Substitutions in an antibody against the bS1A S1 motif domain

The target was the S1 motif domain of small ribosomal subunit protein bS1A from Synechocystis sp.: GDIVAGTVFSMESRGALIDIGAKTAAYIPIQEMSINRVDDPEEVLQPNETREFFILTDENEDGQLTLSIR

The starting antibody Fv, numbered sequentially along each chain, was this: VH: QVQLVQSGAEVKKPGSSVKVSCKASGYTFTPSDFSWVRQAPGQGLEYLGYISMVNLRANYNEKFKGRVTITADKSTSTAYMELSSLRSEDTAVYYCARLSYDLKLLIQTDVWGQGTMVTVSS VL: DVVMTQSPLSLPVTLGQPASISCRSSQSLLNSFGNNFLNWFQQRPGQSPRRLIYKASIRDSGVPDRFSGSGSGTDFTLKISRVEAEDVGVYYCMQDLGYEDTFGQGTKLEIK

This is the structural model for those sequences.
């Protein structure tokens, strides 16, 4: 459920790191960036772009946040 | 400190399947992926695919799509790779590797298992 | 498919001397964030691979500073400033842009 605003600050091979204003970065796996297969994640997420993300709470261990656009 | 321990060596006949496991011991949660890479005797490294431990979705090297299945069990911190319709050229050491992120320190860690020898012979 | 080509494939080096390994990709590995998705791995005899460098130039934790990576786009270099006996093994470059990783053929480093 919940929604958080975040800024894309690092692109990784299989996901991206998102600054959500907390002391710990959030993570979005590439498969969560679109309903369809994403061949180029930079078509979905741009450097330093701020946008809204869904919080993916299914297996958030030790307080780490993972995010989804889906 | 994370260690990856893989299942033991296997001898298989052509046309059969093999399933190799890879367990992370000393595991602490964090976004991570398990990748599978193989190495035929005297040869280089060849990527098979990976699974995200965040959403348990797998992606495959197109060369192996249809023959390889990668799954994982979050509760045991174990990834699996199954290769079907085995041929003699599938004889190789199969490695798992785990890439993980420390979201506080913004560093990534790459750890490899010890490898599993799979021999396909008639 | 992104093809990774290493040279040389065999690299005899005198102890204490520098070594340099080249890697070329069939397409650019540079993204719009300014990162090159190029990695270097070391495989010592009888051991699993170990990552030395990621994003072309970032050393992994515990990797000695005598190892350095450089390059951008399609041309990349791994340098060892002073080769030590424990550096014997096979070195692989690997691209991880997108979903499907591909490795170079490997460079066997030997002490002559």
């Amino acid at each position: 459920g919940d929604i958080v605003a975040g800024t894309v600050f690092s692109m990784e091979s299989r996901g991206a790191l998102i600054d959500i204003g907390a002391k710990t970065a959030a993570y979005i796996p590439i498969q969560e960036m679109s309903i369809n297969r994403v061949d180029d994640p930079e078509e979905v997420l741009q450097p330093n772009e701020t946008r809204e993300f869904f919080i993916l709470t299914d297996e958030n261990e030790d307080g780490q946040l993972t995010l989804s656009i889906r | 400190q994370v260690q990856l321990v893989q299942s033991g060596a296997e001898v298989k006949k052509p046309g059969s399947s093999v399933k190799v496991s890879c367990k992370a011991s000393g595991y602490t949660f964090t976004p991570s992926d398990f990748s599978w890479v193989r190495q035929a005797p005297g040869q280089g490294l060849e990527y098979l695919g990976y699974i995200s431990m965040v959403n348990l979705r797998a992606n495959y090297n197109e060369k192996f799509k249809g023959r390889v299945t990668i799954t994982a069990d979050k509760s045991t911190s174990t990834a699996y790779m199954e290769l079907s319709s085995l041929r003699s050229e599938d004889t190789a050491v199969y490695y798992c590797a785990r890439l993980s992120y420390d979201l506080k320190l913004l560093i990534q860690t790459d750890v490899w298992g010890q490898g599993t020898m799979v021999t396909v012979s008639s | 498919d992104v093809v990774m080509t290493q040279s040389p494939l065999s690299l005899p080096v005198t102890l204490g001397q520098p070594a340099s390994i080249s890697c070329r990709s069939s397409q650019s590995l540079l993204n719009s964030f300014g990162n090159n998705f190029l990695n270097w791995f070391q495989q010592r005899p009888g051991q699993s691979p170990r990552r030395l460098i990621y994003k072309a130039s970032i050393r992994d934790s515990g990797v000695p500073d005598r190892f350095s990576g450089s390059g951008s786009g399609t041309d990349f270099t791994l340098k060892i400033s002073r080769v030590e006996a424990e550096d014997v093994g096979v070195y692989y470059c690997m691209q991880d842009l997108g979903y499907e990783d591909t490795f170079g053929q490997g460079t066997k480093l030997e002490i002559k």

All structures and binding outcomes here were computed, with no experiment behind them.

The first trial combined heavy-chain R57F and Y101R with light-chain K55R. In this variant, predicted binding was far weaker than in the starting baseline. Heavy-chain R57 had contacted target Q31, while heavy-chain Y101 lay against target E12 and Y27, and light-chain K55 paired with that same glutamate. No reliable pose emerged to show which change mattered.

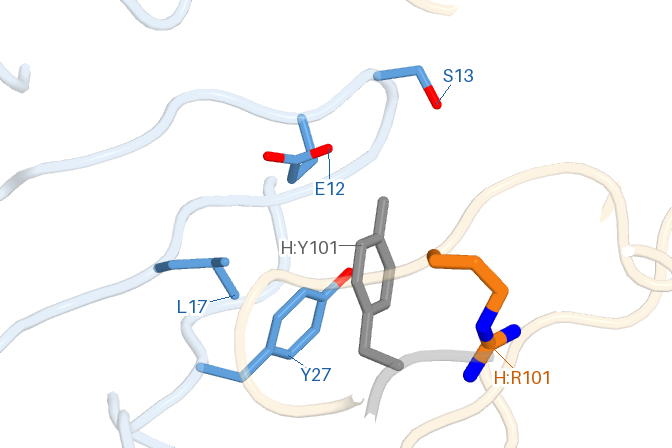
Heavy-chain Y101R is overlaid on the baseline pose, with the old side chain gray, the new one orange and target E12, S13, L17 and Y27 blue. Dashes in these pictures mark polar contacts in a single prediction; the text counts only contacts that most of the models share.

Next came heavy-chain D33T and S52D with light-chain E100P. The variant's predicted engagement intensified, making it the baseline. The threonine still rested against target R14, and the new aspartate packed more firmly against target P29, perhaps improving the fit. Light-chain position 100 made no lasting contact before or after, though neighbouring Y99 lost contacts with target I30 and V38.

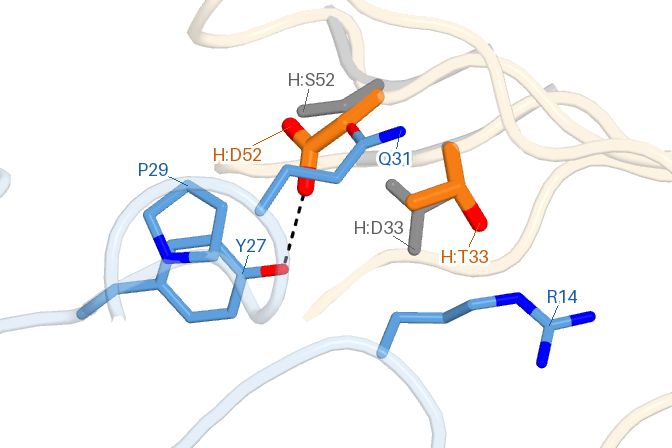
Heavy-chain S52D and D33T appear with target R14, Y27, P29 and Q31.

Heavy-chain V54Y and N55H with light-chain F33Q appeared highly detrimental to predicted binding, leaving the pose uncertain. The valine had nestled against target Y27, P29 and T66, and the asparagine had hydrogen-bonded to target E32. The phenylalanine had covered target V8 through M11 and P47, a largely nonpolar patch that glutamine may suit poorly.

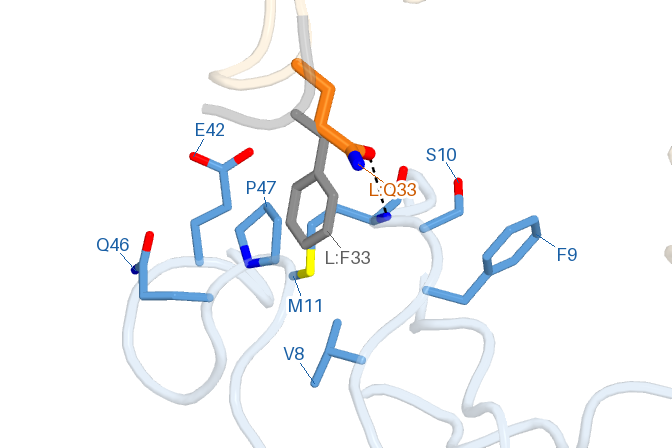
Light-chain F33Q is shown with target V8 through M11 and P47.

With heavy-chain V54G, L56G and L103V, the modelled bond was far weaker than in the baseline, and no dependable structure resulted. Heavy-chain L56 had lacked steady contacts, but L103 had packed against target A25, Y27 and Q64, with a backbone hydrogen bond to A25. Shortening both heavy-chain V54 and L103 plausibly stripped packing from around target Y27.

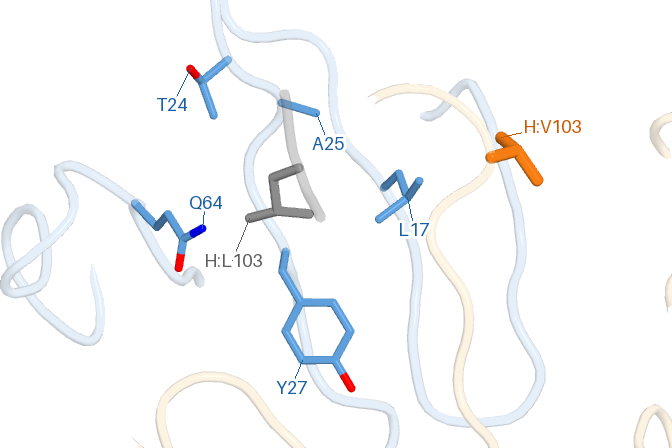
Heavy-chain L103V is laid onto the baseline pose beside target A25, Y27 and Q64.

The fifth trial joined heavy-chain N59Y and L103N to light-chain F33L. Predicted engagement faded sharply, and the antibody could not be placed reliably. Heavy-chain N59 had only grazed target Q31. The other substitutions put a polar group where leucine had met target Y27 and removed the ring beside target F9, both possible costs.

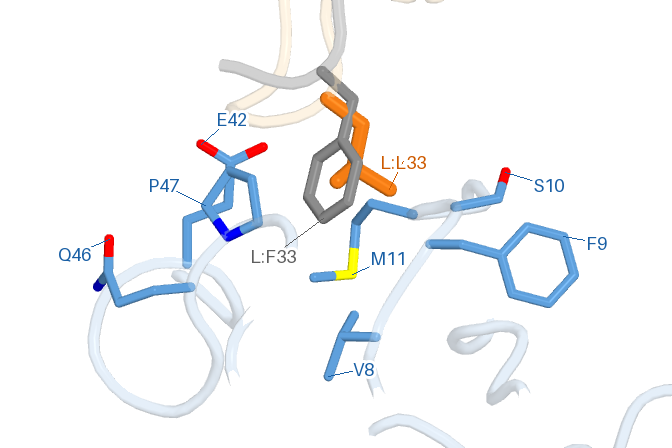
Light-chain F33L is overlaid on the baseline pose near target V8 through M11 and P47.

Heavy-chain L99I and L103F appeared detrimental to computed binding. The isoleucine lost faint contacts with target S13 and R14. The phenylalanine reached target L17 and T24 but gave up the backbone bond to A25. Heavy-chain V54, Y101 and L106 also lost some packing, suggesting that the pair disturbed the surrounding fit.

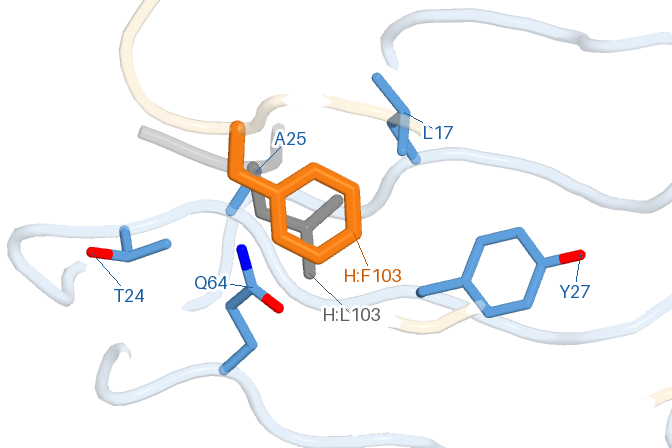
Heavy-chain L103F sits among target L17, T24, A25, Y27 and Q64.

In the heavy-chain T33D, D52N and V54G variant, predicted binding was much weaker than in the baseline, with no trustworthy pose. The threonine had met target R14, and both the aspartate and valine had touched target P29. Glycine offers no side chain for packing and loosens a loop, which may have contributed.

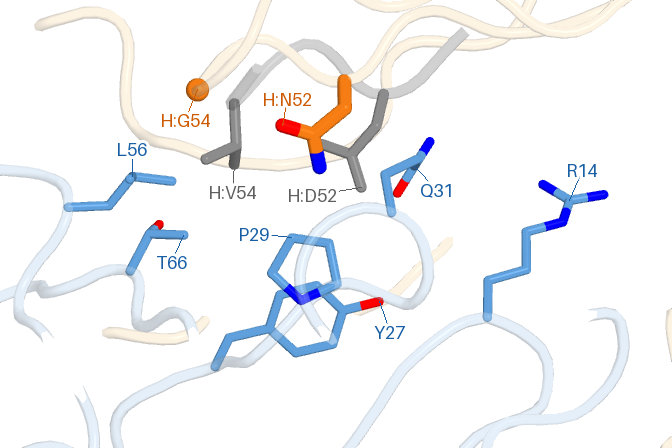
Heavy-chain D52N and V54G are drawn with target Y27, P29, Q31 and T66.

The eighth trial brought heavy-chain T33D, N55Y and N59S. Modelled engagement fell steeply, and the new contacts could not be determined. The replaced residues had met target R14, E32 and, faintly, Q31, respectively. Tyrosine may have been too bulky where asparagine had hydrogen-bonded to E32.

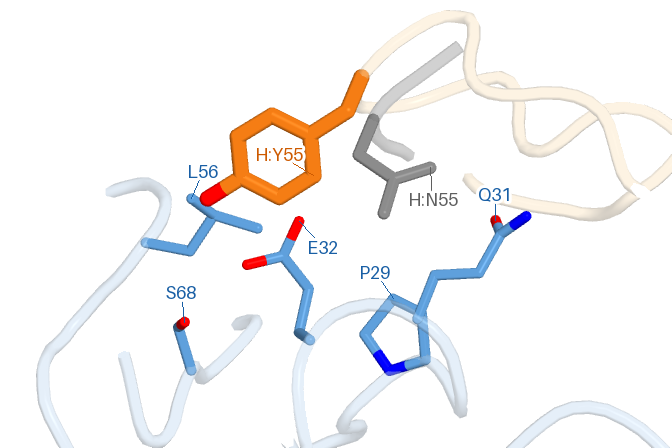
Heavy-chain N55Y is placed on the baseline pose near target P29, Q31 and E32.

Heavy-chain A58D and Y101A with light-chain D96Y appeared severely detrimental to predicted binding. Heavy-chain A58 had bonded through its backbone to target Q31. The other changes removed a ring from target E12 and Y27 and put a bulky one where aspartate had hydrogen-bonded to target S13. Without a credible pose, a gap and crowding remained only possible explanations.

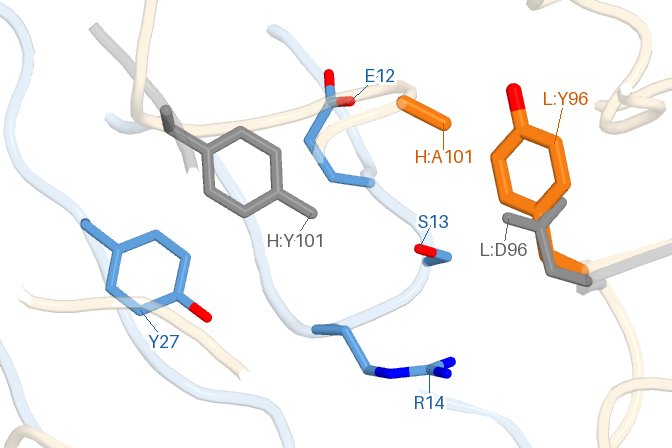
Heavy-chain Y101A and light-chain D96Y are overlaid on the baseline pose with target E12, S13, R14 and Y27.

With heavy-chain Y50K and L99Q, the computed bond was far weaker than in the baseline, and the arrangement was unresolved. The tyrosine had lain against target R14, which the leucine also brushed. Lysine beside that arginine could have introduced charge repulsion.

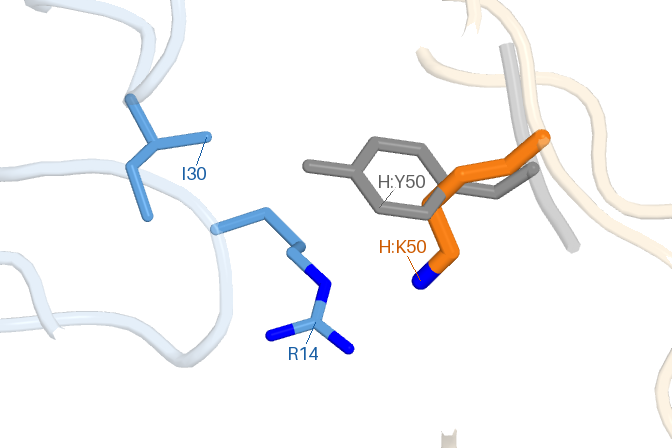
Heavy-chain Y50K is shown beside target R14 and I30.

The eleventh trial took heavy-chain P31M and A58S with light-chain K55H. Predicted engagement dropped greatly, leaving no convincing pose. The proline had rested on target Y27, and the alanine's backbone had bonded to target Q31. Histidine, shorter than lysine and mostly neutral, probably could not maintain the salt bridge to target E12.

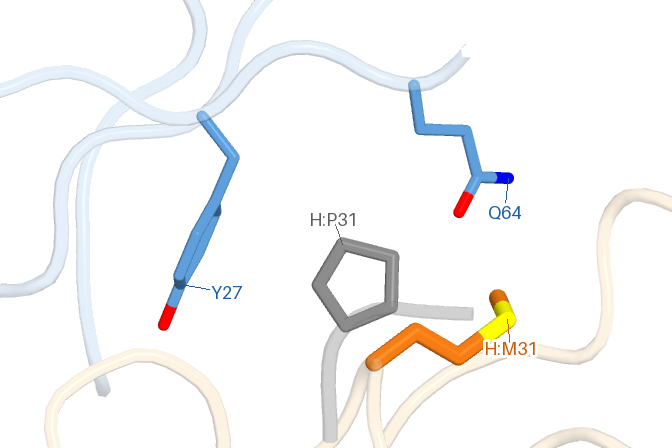
Heavy-chain P31M is laid onto the baseline pose beside target Y27 and Q64.

Heavy-chain R57L with light-chain N35D and L97K appeared beneficial to predicted binding, and all were carried forward. The new leucine surrendered a salt bridge to target E32 but removed a positive charge near target R70 and added a backbone hydrogen bond to target Q31. Light-chain K97 formed new salt bridges with target D40 and E42, while light-chain D35 made no steady contact. Better charge matching may explain the gain.

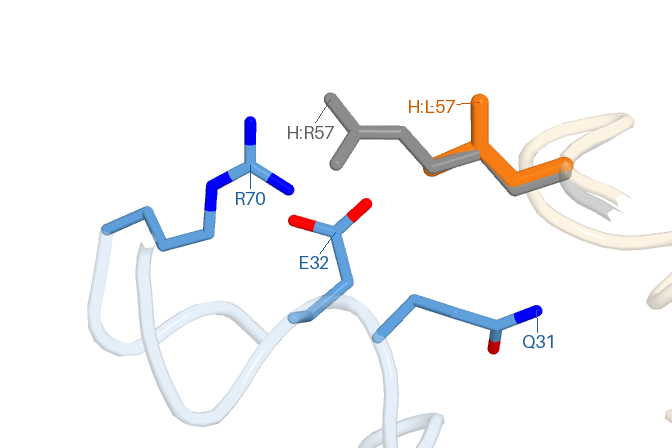
Heavy-chain R57L appears with target Q31, E32 and R70.

In the heavy-chain P31V, N55S and Y101F variant, modelled binding was about as strong as in the baseline, which was retained. Valine and phenylalanine preserved packing against target Y27 and added backbone hydrogen bonds to target Q64. Serine touched target E32 without the former hydrogen bond, and light-chain K97 lost its bridge to target D40. Gains and losses may have cancelled.

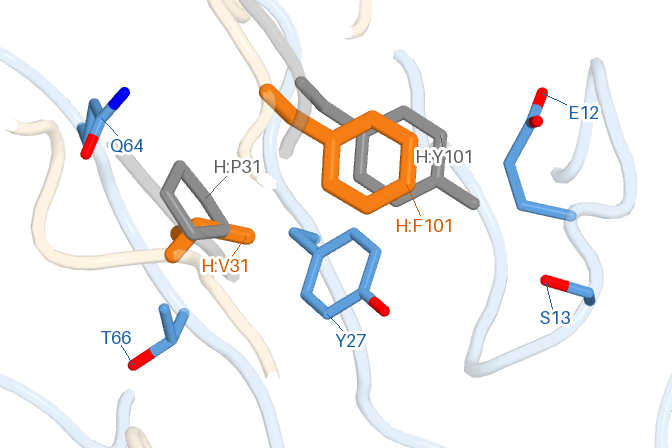
Heavy-chain Y101F and P31V are drawn with target E12, Y27 and Q64.

The fourteenth trial paired heavy-chain D110M with light-chain F37L. Predicted engagement intensified, giving a new baseline. Neither residue at heavy-chain 110 held the target, and the leucine only skimmed target M11, E12 and S13, where phenylalanine had packed. Heavy-chain S35 gained a hydrogen bond to target R14, but light-chain K97 lost its salt bridges. These contacts did not readily explain the improvement.

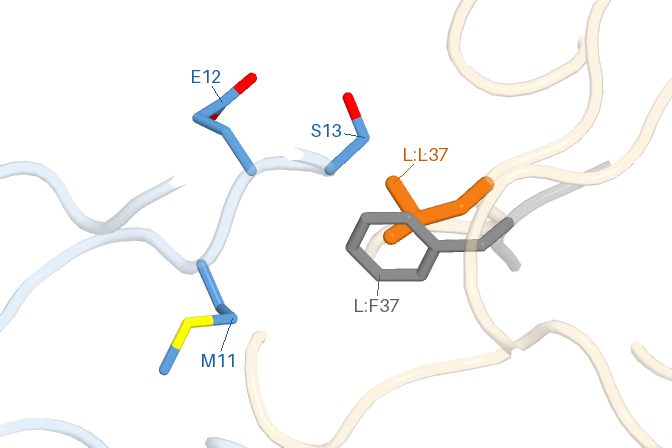
Light-chain F37L is shown with target M11, E12 and S13.

Heavy-chain N59A with light-chain K55R appeared detrimental to computed binding. Alanine grazed target Q31 as asparagine had, while arginine kept the salt bridge to target E12 and added a hydrogen bond to target S10. The cost may have lain elsewhere, since heavy-chain E62 lost its salt bridge to target R37.

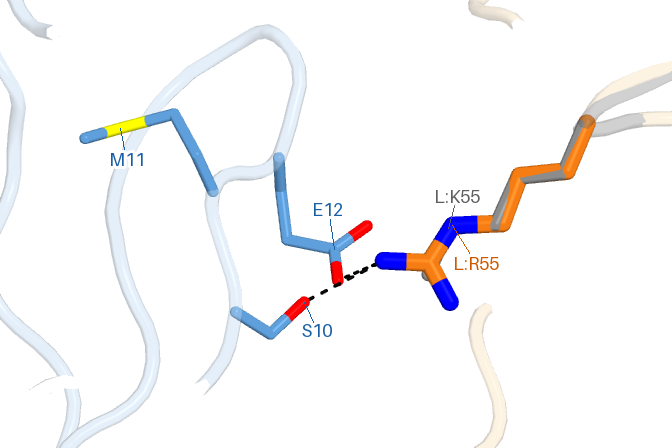
Light-chain K55R sits beside target S10, M11 and E12.

With heavy-chain N55D and L103F, the predicted bond was about as strong as in the baseline, which stayed. Aspartate replaced the hydrogen bond to target E32 with a like-charge encounter, and phenylalanine again traded the backbone bond to target A25 for packing against L17 and T24. New hydrogen bonds from heavy-chain N59 to target Q31 and R37 may have compensated.

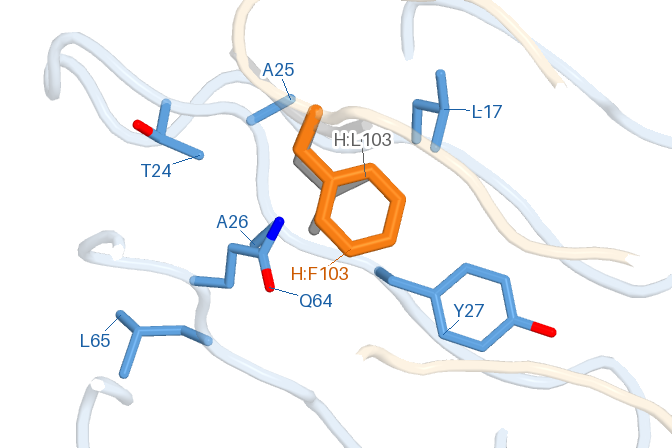
Heavy-chain L103F appears among target L17, T24, A25, Y27 and Q64.

The best design, predicted to bind far better than the start, carried heavy-chain D33T, S52D, R57L and D110M with light-chain N35D, F37L, L97K and E100P: VH: QVQLVQSGAEVKKPGSSVKVSCKASGYTFTPSTFSWVRQAPGQGLEYLGYIDMVNLLANYNEKFKGRVTITADKSTSTAYMELSSLRSEDTAVYYCARLSYDLKLLIQTMVWGQGTMVTVSS VL: DVVMTQSPLSLPVTLGQPASISCRSSQSLLNSFGDNLLNWFQQRPGQSPRRLIYKASIRDSGVPDRFSGSGSGTDFTLKISRVEAEDVGVYYCMQDKGYPDTFGQGTKLEIK

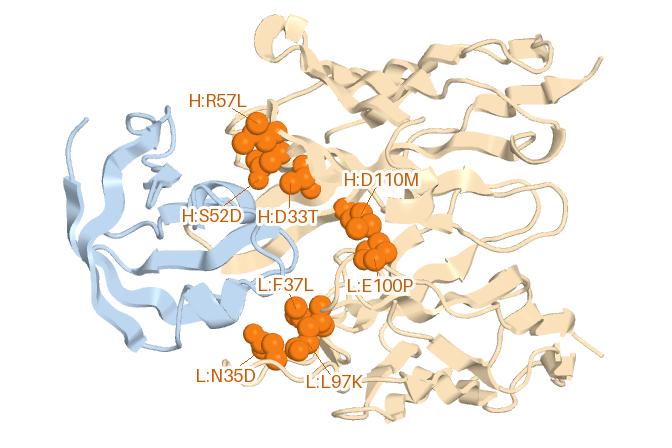
The final complex has the target pale blue, the antibody pale orange and the side chains changed from the start as orange spheres.

So what did this target want? Substitutions always came in groups, so single-position preferences remained inferences. The predictions favored nonpolar packing around target Y27, from heavy-chain proline or valine at 31, valine at 54, an aromatic ring at 101 and leucine, or in one setting phenylalanine, at 103. They also favored light-chain F33 over the patch around target F9, and heavy-chain D52 and L57 beside target P29 and Q31.

Among polar sites, the favored designs surrounded target R14 with heavy-chain T33, S35, Y47 and Y50 and acidic light-chain D101. They paired light-chain K55 with target E12 and light-chain D96 with target S13, and kept a small polar residue at heavy-chain 55. The combinations to avoid, by these predictions, were those that shrank the nonpolar anchors or made them polar, put bulky rings at heavy-chain 55 or light-chain 96, or brought positive charge beside target R14.